User: The target is an Hpt domain-containing protein from Ralstonia solanacearum, and the binder is a nanobody.

Target: MLTELFGTDPGQWRVLIDLFCDTVWQDLASLEAAIARRAVADIATAVHRIVGSARMFGHAPIGDAACAVERLAHGSDDSGHARPADLQSAVISLRMRIDAFRRQAQRCEWPDAVGSG

Starting nanobody: QVQLVESGGGLVQAGGSLRLSCAASGRIFDDYAVGWFRQAPGKEREFVAAISWEDGRTYYADSVKGRFTISRDNAKNTVYLQMNSLKPEDTAVYYCAALDENDSTINANSENHYWGQGTQVTVSS

The two are predicted to dock like this:
Amino acid sequence: MLTELFGTDPGQWRVLIDLFCDTVWQDLASLEAAIARRAVADIATAVHRIVGSARMFGHAPIGDAACAVERLAHGSDDSGHARPADLQSAVISLRMRIDAFRRQAQRCEWPDAVGSG
Amino acid sequence: QVQLVESGGGLVQAGGSLRLSCAASGRIFDDYAVGWFRQAPGKEREFVAAISWEDGRTYYADSVKGRFTISRDNAKNTVYLQMNSLKPEDTAVYYCAALDENDSTINANSENHYWGQGTQVTVSS
Repeated sequence: MLTELFGTDPGQWRVLIDLFCDTVWQDLASLEAAIARRAVADIATAVHRIVGSARMFGHAPIGDAACAVERLAHGSDDSGHARPADLQSAVISLRMRIDAFRRQAQRCEWPDAVGSG
Repeated sequence: QVQLVESGGGLVQAGGSLRLSCAASGRIFDDYAVGWFRQAPGKEREFVAAISWEDGRTYYADSVKGRFTISRDNAKNTVYLQMNSLKPEDTAVYYCAALDENDSTINANSENHYWGQGTQVTVSS
């Protein structure tokens, strides 16, 4: 399953949604740790994983926010300096997108995940 | 429509505290966050803090973590920014904004944000 809900099996979609959320949450933590260490290569690696996960799952808002972070991480020394505040704002935007998705997924889960659907 | 009115700005000595209020007139929907941005003289507007309207989750810029606290009172349709341990570097016009969480950005240039008029905070050394 590489896209948004296409099937009719709610339990399978819940597993995929939870996996996506857990994966991007862990990679976000890695990204934030890499930023705190100023480890440029680790920043690029973590955000690239988030971009890939979002594209595979088919979630454009998280994917777009992660791409914005990736561009700022790569462009910091090219034609001007990416300001630390700009990178920080992009990372906060990404976190807000991930949090918003988790809230939406939780609201849509009232047929519970233990197999009622 | 949503209108935002900031209050609570003023002059304060370094190390002091100030509380900003942002009162919203009109409906704030569950998929919005309300937050604060600031603009110092000669600098671009930058993010300070935000709170999700639905679940109260908070977000802070690193420069204010541990010193500023954002909170909300849904019954009064109001968001507060408690600013402690103020520094001269916190001197700025502070703007309240309602941010559409479905928008891909929280930057100051998004057309989907609703903005207040701003309130001046001046921290003397």

Where do they meet?

Expert: On a helical stretch of the target from Q88 to R107, where hydrophobic I92 and M96 lie among acidic D99 and basic R95, R97, R103 and R107. The nanobody starts out using CDR2, CDR3 and some framework residues. Numbering is sequential along each chain, not by an antibody scheme. Every structure and binding outcome here comes from computation, not experiment.

User: Is Y59V affinity-enhancing, affinity-reducing or neutral?

Expert: Strongly affinity-reducing, by prediction. In CDR2, Y59 lies against the target's I92, R95, M96 and D99 and hydrogen-bonds to D99. Valine probably cannot span that patch, and the mutant has no reliable docking position. The starting design remains the parent, the best so far.

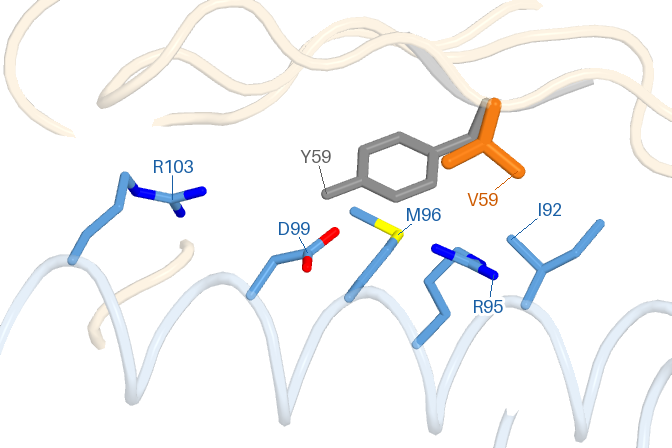
Y59V overlaid on the parent's pose near target I92, R95, M96, D99 and R103, with the old side chain gray, the new orange and target residues blue. Throughout, dashed lines are the polar contacts of just the one model drawn; a bond that most other predictions lack is treated as absent in the text.

User: Is the effect of S52Q/R57L positive, negative or null?

Expert: Positive for predicted affinity, so this becomes the parent. In CDR2, S52 only grazes target R103, whereas the longer glutamine rests against it. L57 gives up arginine's salt bridge to target D99 but stays in contact. Either substitution could account for the gain.

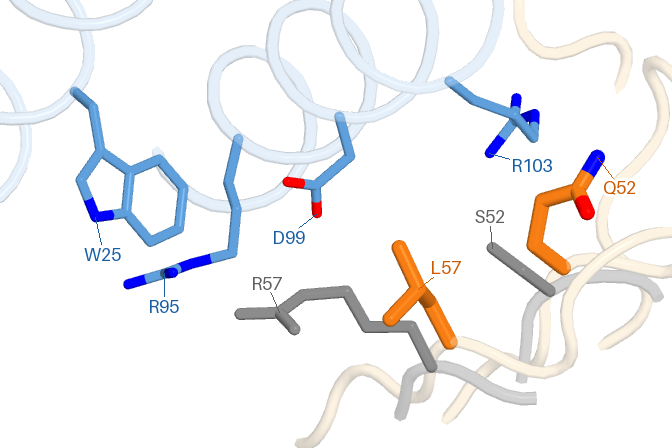
S52Q/R57L with target W25, R95, D99 and R103.

User: Should I worry about what I106T does to binding?

Expert: Yes, binding is predicted to worsen. I106 in CDR3 covers the target's I92, S93 and M96, with a backbone hydrogen bond to S93. Threonine merely brushes target R97, and the nanobody shifts. A smaller, more polar side chain seems ill suited to this hydrophobic patch.

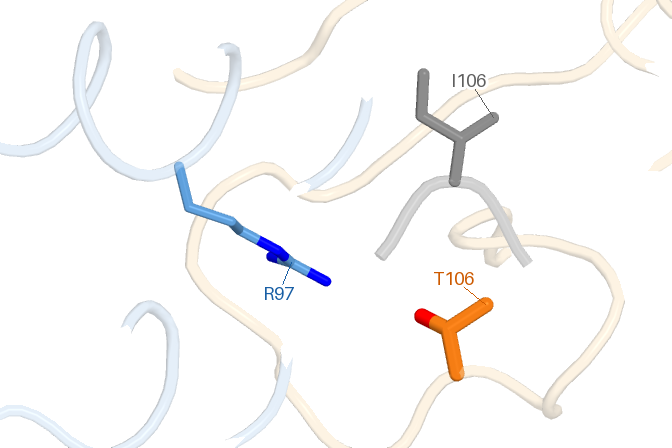
I106T near target R97, with the parent overlaid on the new pose.

User: How would you classify E54Y/S104G/T105S?

Expert: Affinity-reducing in the model. In CDR2, Y54 trades a salt bridge to target R107 for a hydrogen bond and contact with both R103 and R107. In CDR3, G104 gains a backbone hydrogen bond to target R97, while position 105 stays peripheral. Elsewhere, the binder's Q52 comes off R103 and its I106 loses the bond to S93, which may outweigh the gains.

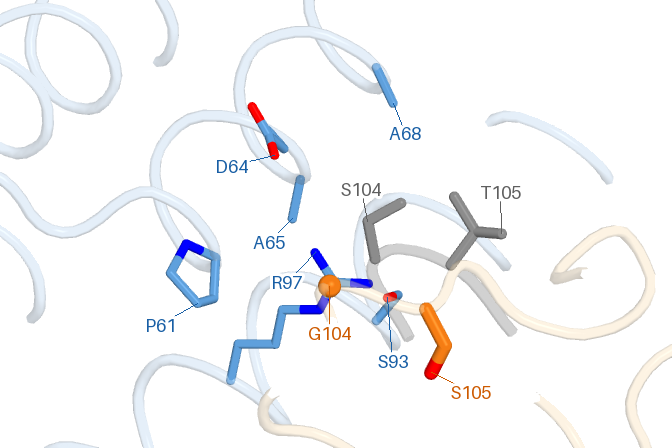
S104G/T105S with target P61, D64, A65, A68, S93 and R97.

User: Which way does E54D/T105F move affinity, if at all?

Expert: The predicted effect is strongly negative, with no dependable pose. Aspartate may be too short for E54's salt bridge to target R107, or phenylalanine too bulky where T105 skims target S93. The pair cannot be separated here.

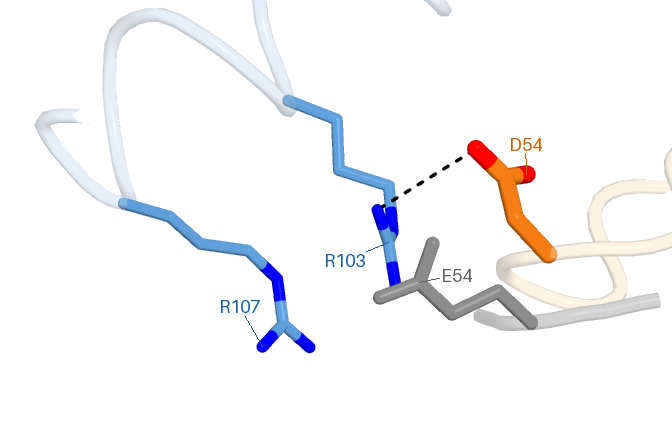
E54D with target R103 and R107.

User: Is Y59F any cause for concern?

Expert: Yes, binding is expected to be far worse, and no convincing complex emerges. Phenylalanine retains the ring that sits on the target's I92, R95 and M96 but lacks the hydroxyl that bonds to D99. That suggests the hydrogen bond matters greatly.

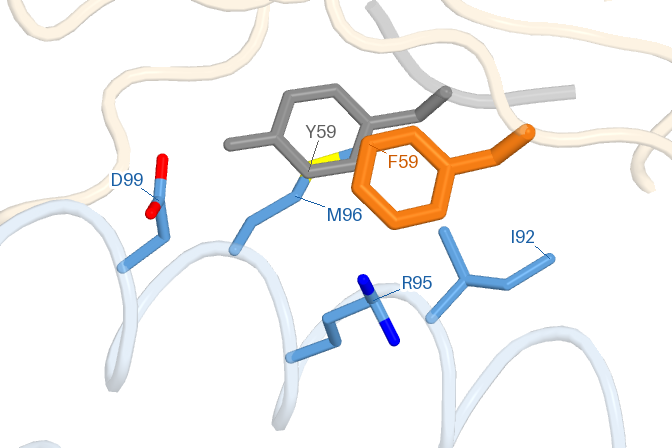
Y59F with target I92, R95, M96 and D99.

User: Does A33Y enhance affinity, reduce it or leave it alone?

Expert: It enhances predicted affinity and joins the parent. A33 in CDR1 hardly reaches target M96, while tyrosine presses against it and hydrogen-bonds to its backbone. Filling that space apparently outweighs losing the hydrogen bond from framework D62 to target Q88.

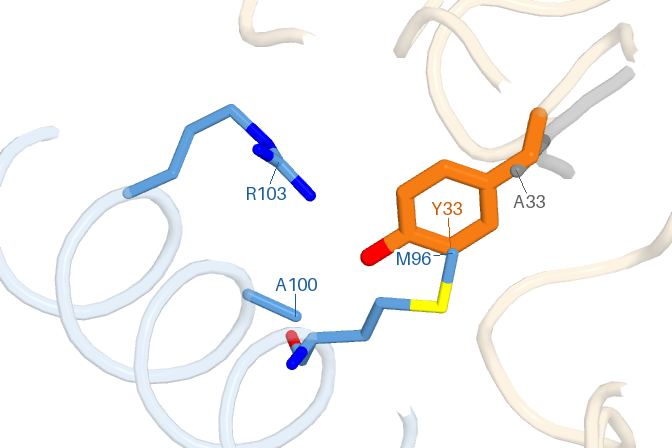
A33Y with target M96, A100 and R103.

User: Is S104G alone positive, negative or null?

Expert: Essentially null in the prediction, so the parent stands. In this parent, S104 has a backbone hydrogen bond to target R97, and glycine leaves only a glancing contact. That bond appears dispensable.

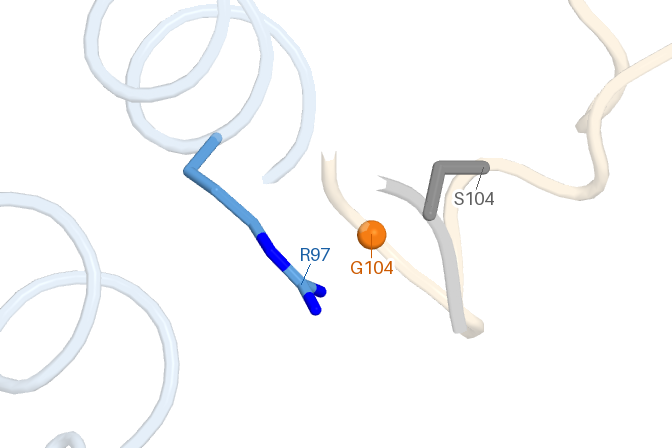
S104G with target R97.

User: Need I worry about Y59P?

Expert: Yes, predicted binding falls sharply, and the mutant cannot be placed with confidence. Proline removes both the ring covering the target's I92, R95 and M96 and the hydroxyl bonding to D99. It may also distort the binder's backbone.

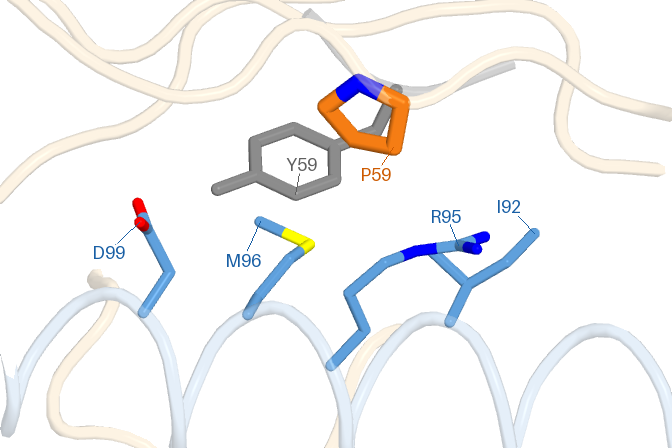
Y59P with target I92, R95, M96 and D99.

User: Which class does L57V/S104G/N112S fall into?

Expert: Neutral, as modelled, so it is not kept. V57 has less contact with target D99, G104 retains the backbone bond to target R97 this time, and CDR3 position 112 has no lasting contact either way. Binder N102 gains a hydrogen bond to target Q104, perhaps offsetting binder D55's lost packing on R103 and I106's lost bond to S93.

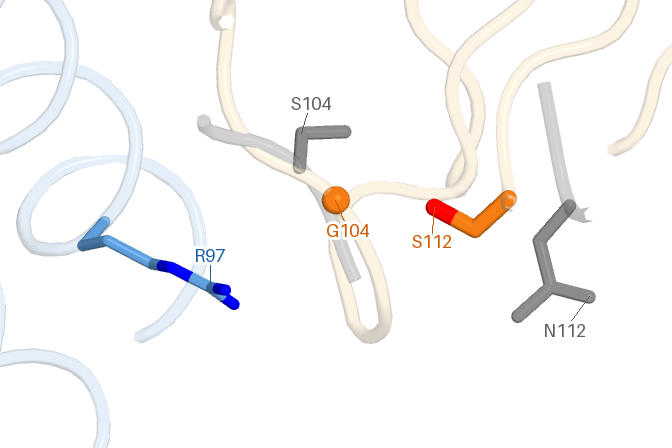
S104G/N112S with target R97.

User: What is the effect of N102Y/T105Q/I106S?

Expert: Strongly negative for computed affinity. In CDR3, Y102 swaps a backbone bond to target R97 for contact with Q104, and Q105 leaves the interface. S106 loses isoleucine's hold on the target's S89, I92, S93 and M96. Binder Y59 also slips off I92, though D62 regains its bond to Q88. Given I106T, position 106 is a plausible cause, but it is not isolated.

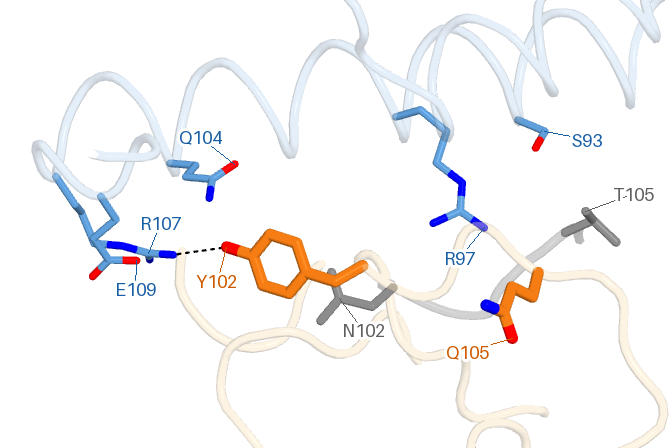
N102Y/T105Q with target S93, R97, Q104, R107 and E109.

User: Should E101Q/I106L concern me?

Expert: Yes, binding is predicted to weaken. In CDR3, Q101 keeps the backbone bond to target R97, but loses contact with A100 and has a hydrogen bond to R103 in place of a salt bridge. L106 still covers the target's S89, I92 and M96, without the backbone bond to S93. Lost charge, altered shape or both could be responsible.

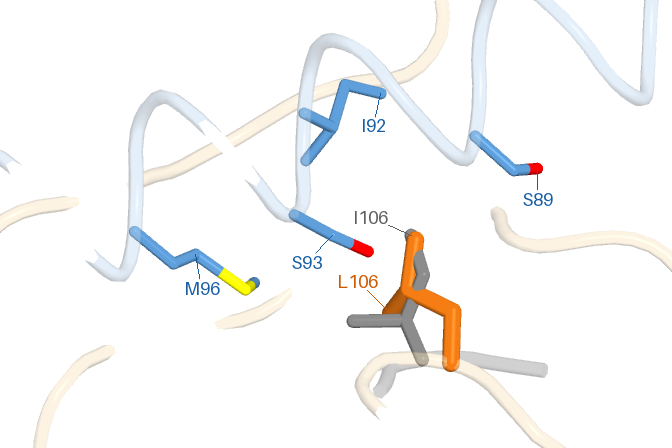
I106L with target S89, I92, S93 and M96.

User: Is Q52D/D55Q/Y59L enhancing, reducing or neutral?

Expert: It greatly reduces predicted affinity, leaving no trustworthy pose. The parent's Q52 and D55 both lean on target R103, with D55 forming a salt bridge that glutamine cannot. Leucine also lacks Y59's hydroxyl for target D99. The other Y59 mutants suggest that losing tyrosine could suffice, though all three substitutions may contribute.

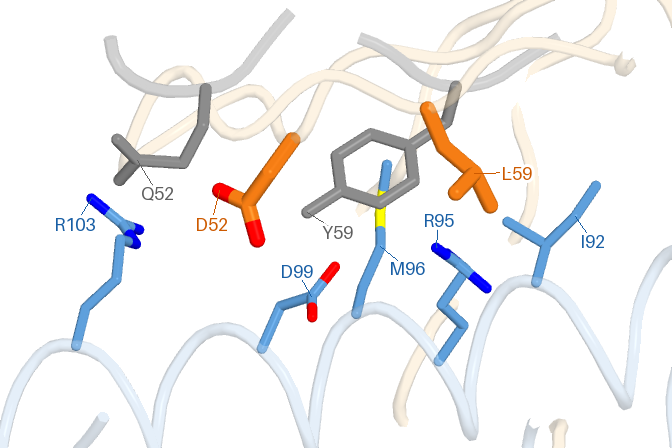
Q52D/Y59L with target I92, R95, M96, D99 and R103.

User: Does L57V/L99W/S104G come out positive, negative or null?

Expert: Positive, by prediction, and it becomes the parent. The binder's L99 in CDR3 has no stable target contact, while W99 just reaches target M96. V57 and G104 touch the target only lightly. New links form elsewhere: binder Y33 and D62 hydrogen-bond to target R103 and Q88 respectively, and binder E101 forms a salt bridge with R107. Meanwhile, binder Y59 leaves I92 and I106 loses its bond to S93.

Since L57V/S104G also appears in a neutral mutant, tryptophan may be helping by resettling the loops, but it is never tested alone.

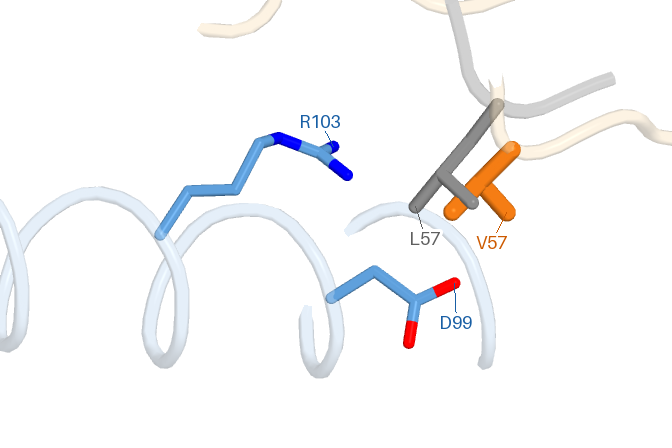
L57V with target D99 and R103.

User: Is there reason to worry about Q52E?

Expert: Yes, modelled binding worsens. Both side chains rest on target R103, and binder Y59 even regains contact with target I92, so the contacts do not explain the drop. An acid beside an arginine is no guarantee of a gain.

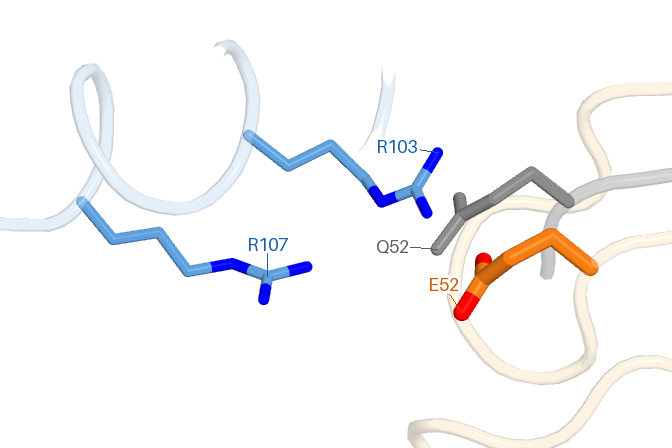
Q52E with target R103 and R107.

User: How does N102D classify?

Expert: As neutral for predicted affinity, leaving the parent unchanged. Asparagine and aspartate both hydrogen-bond to target Q104, and the added charge seems to bring nothing.

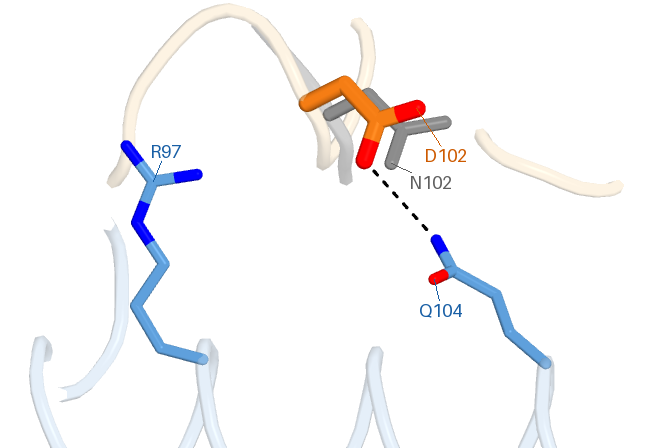
N102D with target R97 and Q104.

User: Is the effect of E54N positive, negative or null?

Expert: About null in the model, so it is not carried forward. The salt bridge to target R107 disappears, as does binder N102's bond to Q104, while binder Y59 gains a hydrogen bond to R103. The parent's E101 also pairs with R107, which may make E54 expendable.

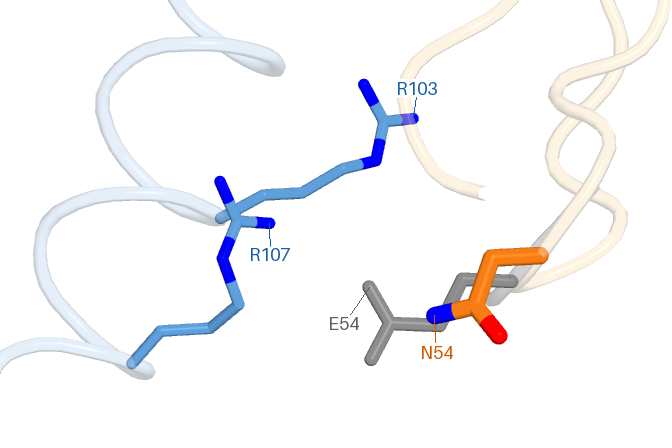
E54N with target R103 and R107.

User: Which design is best overall?

Expert: The one carrying A33Y/S52Q/R57V/L99W/S104G, with position 57 reaching valine by way of leucine. It is predicted to bind far better than the start, with a confidently modelled interface.

Final nanobody: QVQLVESGGGLVQAGGSLRLSCAASGRIFDDYYVGWFRQAPGKEREFVAAIQWEDGVTYYADSVKGRFTISRDNAKNTVYLQMNSLKPEDTAVYYCAAWDENDGTINANSENHYWGQGTQVTVSS

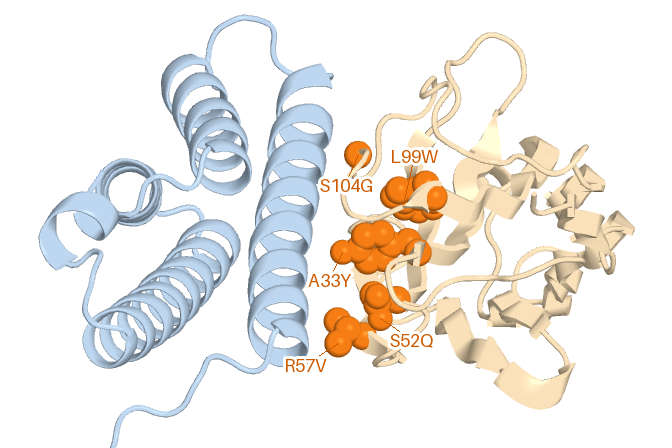
The final complex, with the target pale blue, the binder pale orange and side chains that differ from the start as orange spheres.

User: What does this target want from a binder?

Expert: The predictions favor covering the target's I92 and M96 while satisfying the polar groups around them. On the binder, that means tyrosine at 59, with its ring on M96 and its hydroxyl at target D99, another tyrosine at 33, also on M96, and hydrophobic isoleucine at 106. Framework F47 and D62 add contacts with I92 and Q88, and T105 lies over S93, M96 and R97.

Facing the target's R103 and R107, the favored design has neutral Q52 and acidic D55 and E101, though neither acid is tested alone. Tryptophan at binder position 99 may help indirectly, while E54N, N102D and S104G are tolerated in the parents where they appear singly.

The predictions argue against replacing Y59, even with phenylalanine, putting a small polar residue at 106, or adding an acid at 52 simply because the target's surface is basic.